Design review: a minibinder against a plasmid stabilization protein from the DPANN group

Target sequence: MYEIFLQPPAEHFIKNLIKEKQKKILDKIEELSENPQKGHELLGRLKGLRSLRIDTYRVIYKIKSAKLIVYVLSVGNRGNVYSKNIQNP

Starting binder, 89 residues: QEALRRFVESLGDAASAVYLSVAVQVAEEGPEESDEEFARRFRRILERRARRGDRDAEALLRFLRRALRRLRGISLATLIFETVELLTQ

A model of the two together, with the target as the first chain:
């Protein structure tokens, strides 16, 4: 089991979502405690980071395997042409 | 890098979250792109989000312009990746 720490940018993003989206994202983040490899590994200059997709959101995190810690660095919306999400901009 | 660290410390949590999410979006959409192509797509996504009213994207564009002016000789690509490193320590 990995411990999960939300960094301030991730906390800030999540707290400004409606409760329904907060719960959905937090539930998915909690799954990383048992399966930290669930997110897509990034390559190249972002090597070492992972991205977990939740609807239009992405959870950006890194794994500290020696410490059994997942650091959730940021959460963001994809910001694509589909900006019609009435629940959050 | 000490000067860049001070610029990055001036970013708020909201802007930092957008910065990381856009960097990840570019990485996921364009593997094997040159650093210059990465930088062009990074800026283009921020510009698109700013036109749609994303005030954090607007703040990031101002941040990039200010940093490029003050950190003489730094390329946009180098600025982007060095900032990601500082945000993900």
């Amino acid at each position: 089991m990995y411990e999960i720490f939300l960094q301030p940018p991730a906390e800030h993003f999540i707290k400004n979502l409606i409760k329904e989206k907060q719960k959905k994202i937090l539930d998915k983040i909690e799954e990383l405690s048992e399966n930290p490899q669930k997110g897509h590994e990034l390559l190249g200059r972002l090597k070492g980071l992972r991205s977990l997709r939740i609807d239009t959101y992405r959870v950006i995190y890194k794994i500290k395997s020696a410490k059994l810690i997942v650091y959730v660095l940021s959460v963001g919306n994809r910001g694509n042409v589909y900006s019609k999400n009435i629940q959050n901009p | 890098q000490e000067a860049l660290r001070r610029f990055v410390e001036s970013l708020g949590d909201a802007a930092s979250a957008v910065y990381l999410s856009v960097a990840v979006q570019v990485a996921e959409e364009g593997p094997e792109e040159s650093d210059e192509e990465f930088a062009r797509r990074f800026r283009r996504i921020l510009e698109r989000r700013a036109r749609r009213g994303d005030r954090d994207a607007e703040a990031l564009l101002r941040f990039l312009r200010r940093a490029l002016r003050r950190l003489r000789g730094i390329s946009l690509a180098t600025l982007i990746f060095e900032t990601v490193e500082l945000l993900t320590q």

The site on this plasmid stabilization protein is a stretch of strands carrying I60, L73 and S74, bordered by a helix (P8, P9, H12) and by loop leucines (L42, L46, L49). Target arginines R45, R53, R58 and R78 add positive charge. The starting binder lays helix 2 across this surface, meets the target's R45 to L49 region with helix 5, and forms a salt bridge to target R45 from D35 in helix 3.

All structures and binding effects here are model predictions, and experiments might show otherwise. Each variant is made from and compared with the parent, meaning the best design so far. Changes always refer to binder residues.

Variant 1. R52P, in helix 3, is expected to hurt binding. The arginine only grazes target S83, and the proline makes no lasting contact, although binder R49 gains a hydrogen bond to the backbone of target N77. Since little contact is lost, the likelier cost is proline's tendency to disrupt a helix. R52 stays.

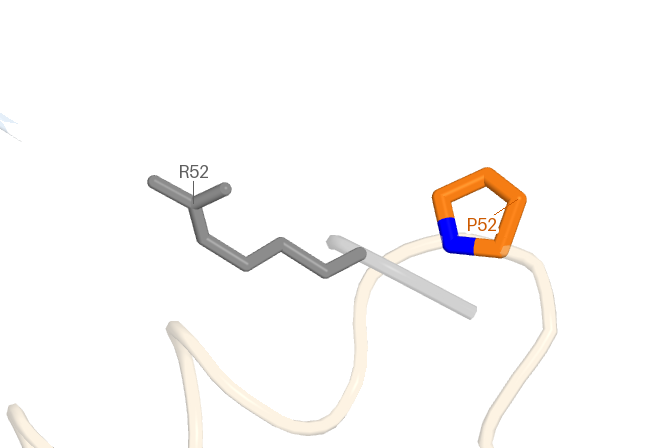
R52P with the old binder laid onto the new pose, the old side chain gray and the new one orange; target residues, blue in close-ups, are too distant to appear here. These views use one predicted model apiece and draw its polar contacts as dashes; a bond that most other predictions lack is treated as absent in the text.

Variant 2. R48G, also in helix 3, is expected to hurt. Neither residue holds a contact with the target, and binder R49 again gains a hydrogen bond to the backbone of target N77, so the contacts do not explain the result. Glycine's flexibility may make the helix less stable. The change is dropped.

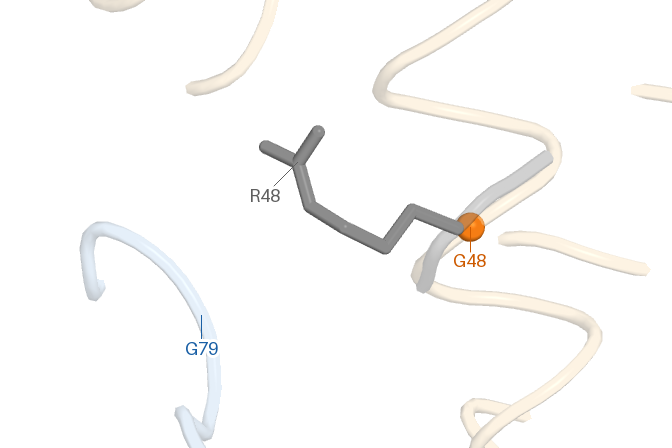
R48G, shown with target G79.

Variant 3. In helix 2, E29Q is expected to hurt. The glutamate forms a salt bridge with target R78, whereas glutamine, similar in size but neutral, finds no regular partner. This suggests that the charge is what counts here, and the parent keeps E29.

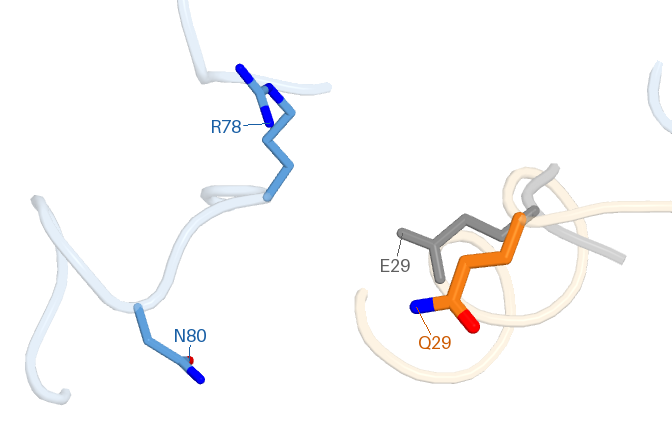
E29Q beside target R78 and N80.

Variant 4. E28D, one position earlier, is expected to hurt badly. The glutamate rests against target L42, hydrogen-bonds to S51 and forms salt bridges with R53 and R58. Aspartate retains only the bridge to R58. With the same charge but one less methylene, it probably cannot reach the other partners. E28 is retained.

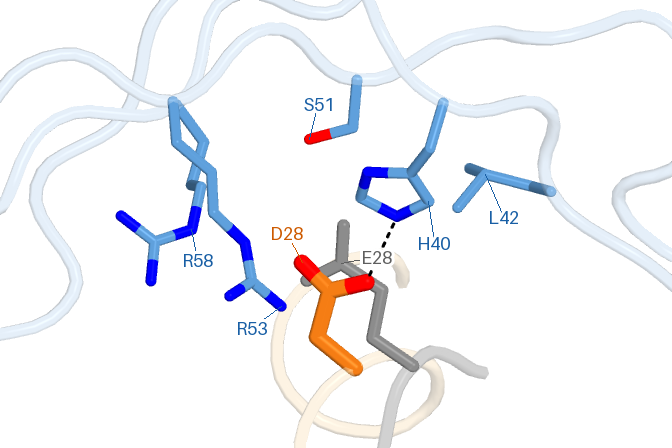
E28D among target H40, L42, S51, R53 and R58.

Variant 5. Q25E in helix 2 and L79I in helix 5 are together expected to hurt a great deal. Binder Q25 brushes target R78, while E25 lies against target G79 and hydrogen-bonds to its backbone. Binder position 79 has no stable target contact with either side chain. The added contacts do not explain the loss. A β-branched isoleucine may suit helix 5 poorly, or another acid near binder E28 and E29 may be unfavorable, but the two changes cannot be separated. Neither is kept.

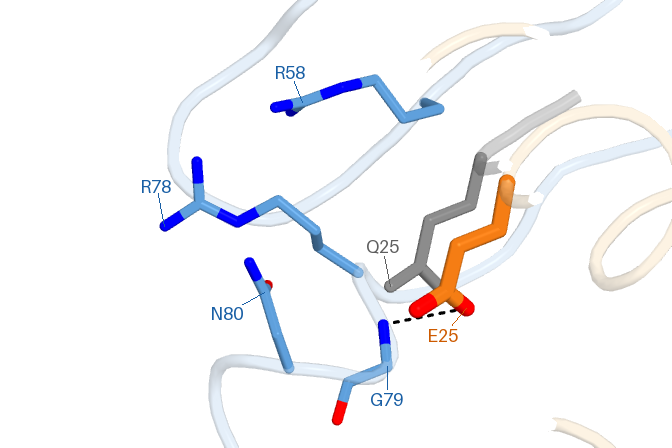
Q25E with target R58, R78, G79 and N80.

Variant 6. F81D, in helix 5, is expected to hurt severely. Both side chains lie against target R45, but the aspartate forms no salt bridge with it. Binder A27 and V84 lose their packing against target L46, while binder F38 gains contact with target R45 and binder R49 bonds to the backbone of target N77. The aromatic ring plausibly supports the nonpolar packing around target L46 in a way that a small charged group cannot. F81 stays.

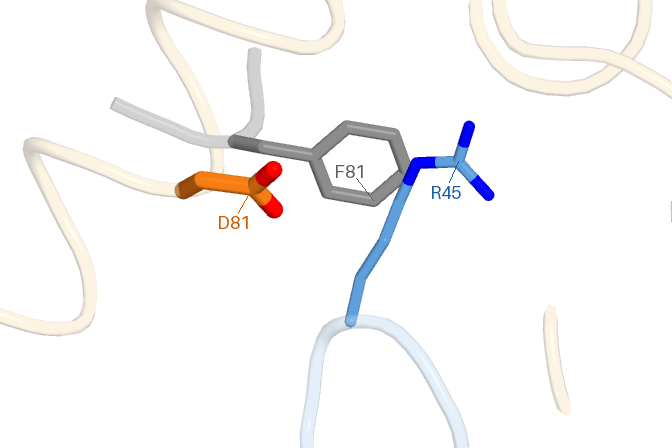
F81D next to target R45.

Variant 7. S21N, in the middle of helix 2, is expected to help. Serine only just reaches target I60 and G76. Asparagine settles against G76 and hydrogen-bonds to its backbone and to target S74. Binder Q25 also gains packing against target R78, although binder A14 leaves target H12 and binder E28 loses its bridge to target R58. The longer amide appears to fill a gap lined with polar groups. This variant becomes the parent.

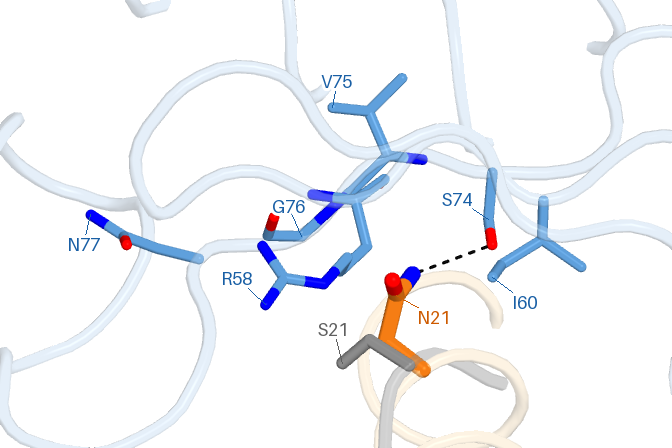
S21N with target R58, I60 and S74 through N77.

Variant 8. A17G, a helical turn earlier, is expected to help. Alanine sits against target P9, while glycine makes only light contact with P9 and S74. Elsewhere, binder F81 gains contact with target L46. Glycine usually costs helix stability, but removing the methyl group may let this helix sit better against the target. G17 is carried forward with N21.

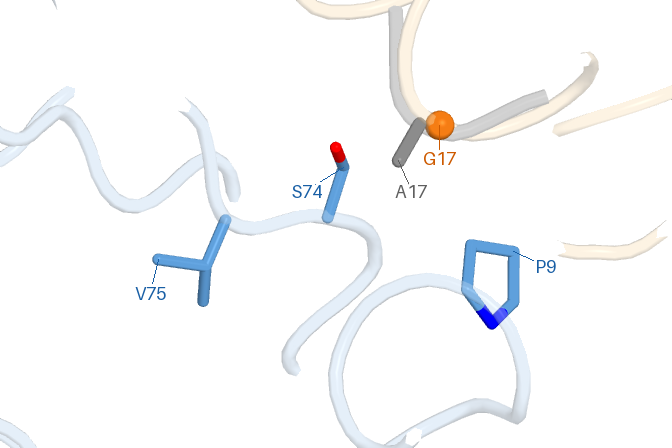
A17G facing target P9, S74 and V75.

Variant 9. N21S restores the original serine with G17 now present, and is expected to hurt. In this parent, the asparagine contacts target G76 and hydrogen-bonds to R58 and the backbone of N77. Serine merely skims target I60 and S74 through G76, and binder F81 loses its contact with target L46. The longer polar side chain seems useful with either residue at position 17, and the parent stands.

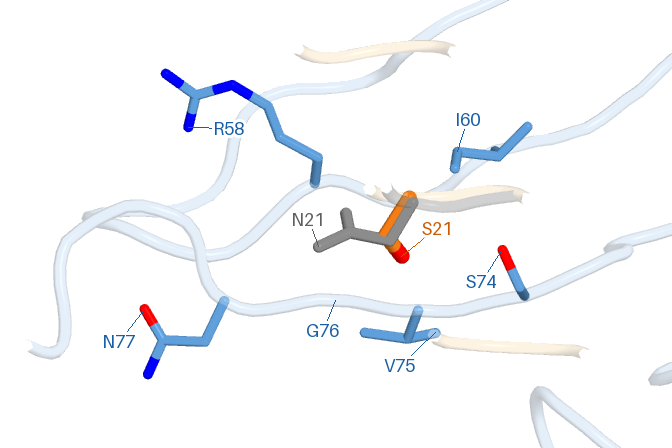
N21S with target R58, I60 and S74 through N77.

Variant 10. The helix 2 pair S16K and N21Q is expected to help. Lysine lies against target P9, which serine scarcely reached. Glutamine keeps the contact with target G76 and extends it to I60 and V75. It also replaces the asparagine's hydrogen bonds with bonds to target S74 and the backbone of R58. Binder F81 loses contact with target L46, so that contact is apparently not required for a gain. Both longer side chains may fill the interface better, and neither can be credited alone. Both enter the parent.

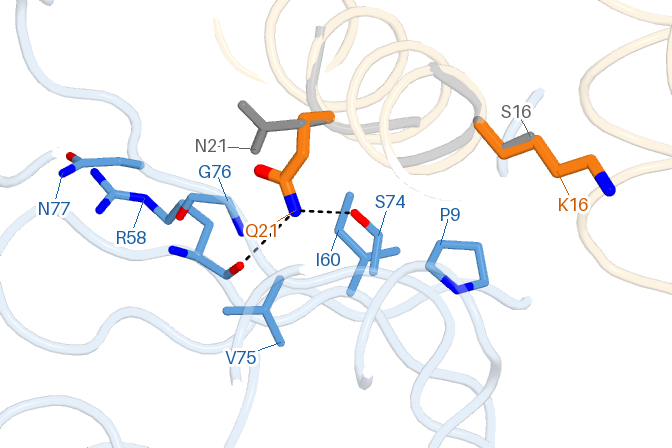
N21Q and S16K with target P9, R58, I60 and S74 through N77.

Variant 11. A23H, in helix 2, is expected to hurt substantially. Alanine is at the edge of contact with target L46, and histidine presses against it. Binder V24 also gains contact with L46, and the backbone of binder Q89 bonds to target K62, while binder E28 loses its packing against target H40. These contacts give no clear reason for so large a loss, though a bulky polar ring may crowd the space beside the leucine. A23 stays.

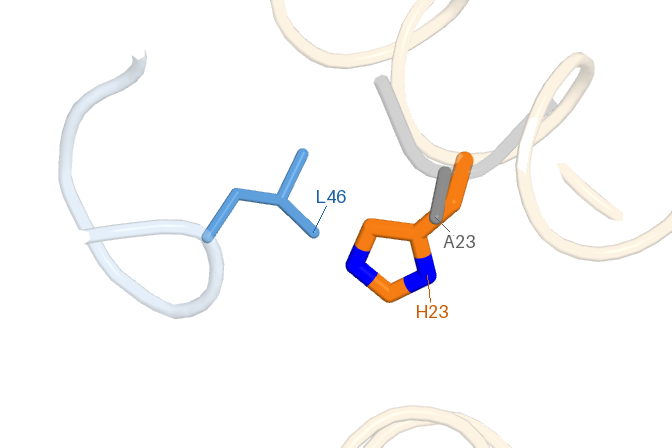
A23H beside target L46.

Variant 12. Combining D13E and V24F in helix 2 is expected to hurt badly. Position 13 keeps its contacts with target P8 and H12. Phenylalanine retains the valine's contacts with target L42 and I60 and spreads onto S51 and R58. Binder E28 regains a bridge to target R58 but loses its hydrogen bonds to H40 and S51. Binder Q25 leaves target R78, and binder D35 gains packing against target R45. The ring may be displacing its polar neighbors, although the pair does not isolate it. Both changes are dropped.

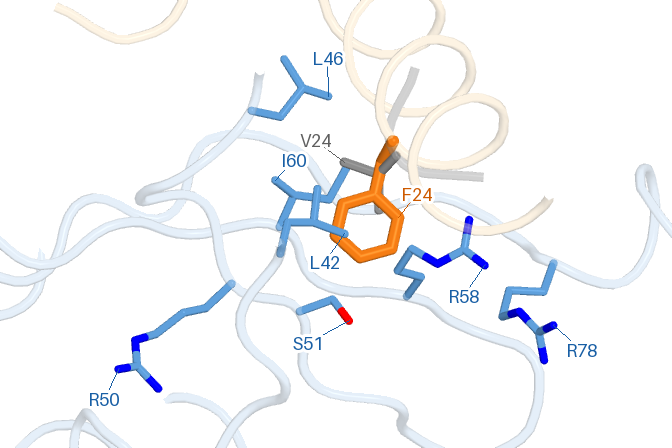
V24F among target L42, L46, R50, S51, R58, I60 and R78.

Variant 13. D13F is expected to make little difference. Like aspartate, phenylalanine lies against target P8 and H12, although binder E28 loses its contacts with target H40. Position 13 seems to tolerate very different chemistry, which points toward V24F as the problem in variant 12 without proving it. The parent keeps D13.

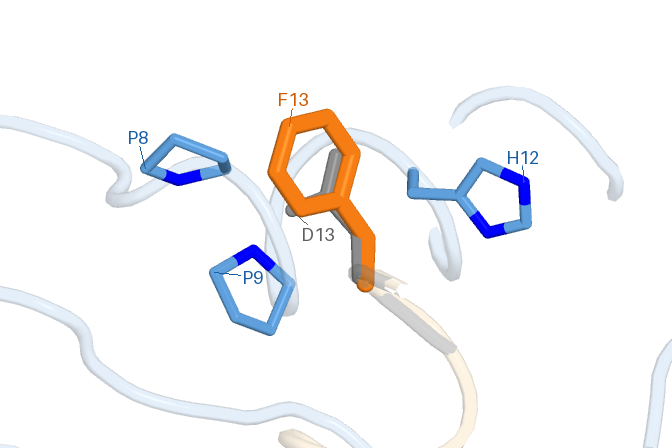
D13F with target P8, P9 and H12.

Variant 14. In helix 3, R52Y is expected to leave binding about the same. In this parent the arginine rests on target Y82 and hydrogen-bonds to it through the binder backbone. Tyrosine lacks that bond but contacts both Y82 and I86 of the target, apparently an even trade. This fits the idea that variant 1 suffers from proline itself, though the parents differ. The change is not adopted.

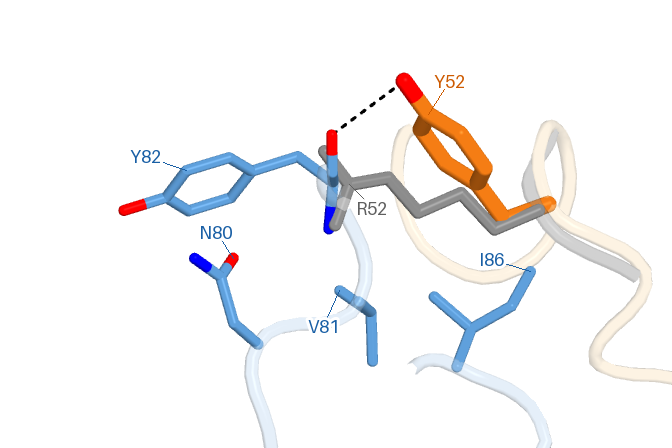
R52Y near target N80, V81, Y82 and I86.

Variant 15. L20K with V24A, on successive turns of helix 2, is expected to hurt severely. In the parent, L20 covers target L73 and S74, and V24 covers target L42 and I60. The variant cannot be placed reliably on the target, so its contacts are unknown. Adding a charge and shrinking a side chain probably undermines the nonpolar center of the interface, with each change's share unresolved. Neither is kept.

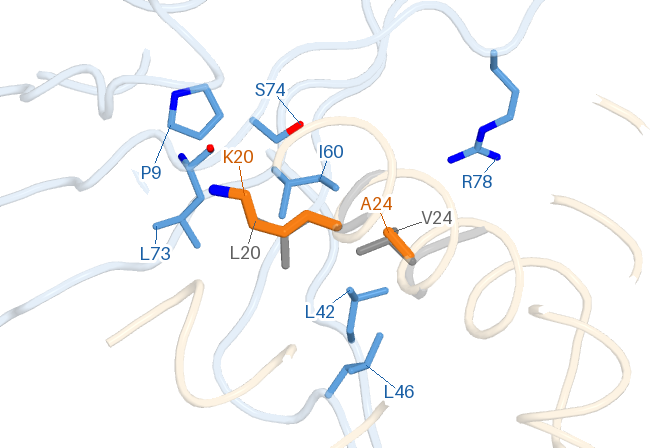
V24A and L20K laid onto the parent's pose, with target P9, L42, L46, I60, L73, S74 and R78.

Variant 16. On its own, V24S is expected to hurt greatly. The valine's packing against target L42 and I60 disappears, and the binder adopts a different pose in which the serine hydrogen-bonds to target K21 and D55. A small polar residue seems unable to hold the original site. Together, the variants at position 24 suggest a need for a medium-sized nonpolar side chain, though only this one tests the position alone. V24 stays.

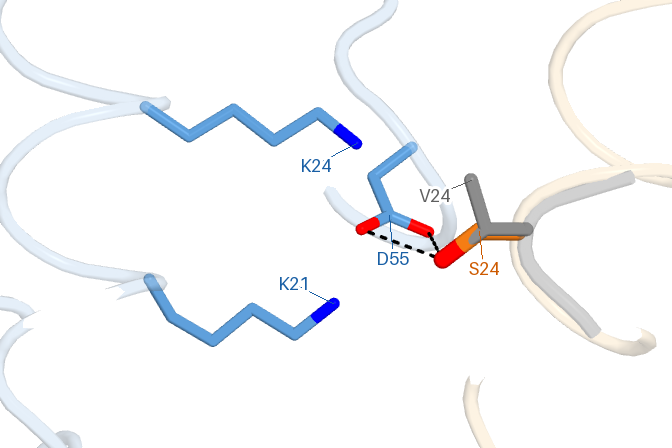
V24S with the old binder laid onto the new pose, showing target K21, K24 and D55.

Variant 17. V84P in helix 5 and Q89Y at the C-terminus are jointly expected to hurt a great deal. Proline gives up the valine's contact with target L46. Tyrosine lies against target Q7 and L73, whereas glutamine only brushed K62. As the pose shifts, binder D13, K16 and E28 lose packing against target H12, P9 and H40, respectively, while binder A14, V24 and E32 gain it against target H12, L46 and R45. Proline distorting helix 5 is a plausible cause, but the tyrosine may contribute. Both changes are dropped.

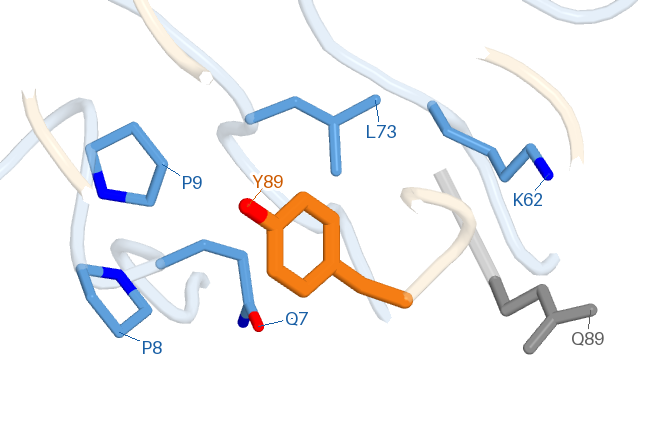
Q89Y with target Q7, P8, P9, K62 and L73.

The best design overall is variant 10, which differs from the start by S16K, A17G and S21Q. It is predicted to bind far better than the starting design, and its interface is modelled with confidence.

Final binder: QEALRRFVESLGDAAKGVYLQVAVQVAEEGPEESDEEFARRFRRILERRARRGDRDAEALLRFLRRALRRLRGISLATLIFETVELLTQ

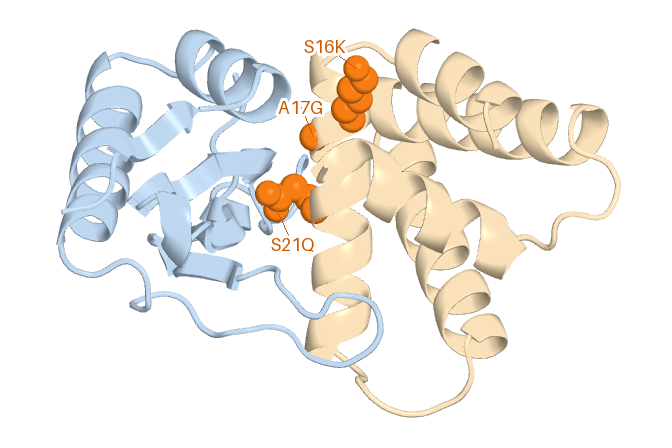
The final complex, with the target pale blue, the binder pale orange and the side chains that differ from the start as orange spheres.

Against this target, the predictions favor a helix 2 with a nonpolar center: binder L20 over target L73 and S74, and a valine-sized residue at 24 against target L42 and I60. Binder position 21 does better with an amide long enough to hydrogen-bond to the target strands. Asparagine is favored over serine in single changes, while glutamine is supported only together with K16. Glycine is favored over alanine at binder position 17, opposite target P9 and S74.

Around that center, the predictions favor glutamate at binder positions 28 and 29. Length appears to matter at 28, which reaches target H40, S51 and R78 in the final design. Charge appears to matter at 29, though its salt bridge in the starting design is absent from the final interface. On helix 5, the favored design keeps F81 against target R45, V84 against target L46, and T88 against target L49 and L73. Binder T88 and D35, which bridges to target R45, are never varied. Binder positions 13 and 52 accept an aromatic residue with little predicted effect.

The predictions argue against proline or glycine at the helix 3 positions where they are tried, histidine at 23, serine at 24 and aspartate at 28 or 81. On the weaker evidence of paired changes, they also disfavor lysine at 20, a much larger or smaller residue at 24, and proline at 84. Added contacts alone are a poor guide, since several variants gain them and are still expected to bind far worse.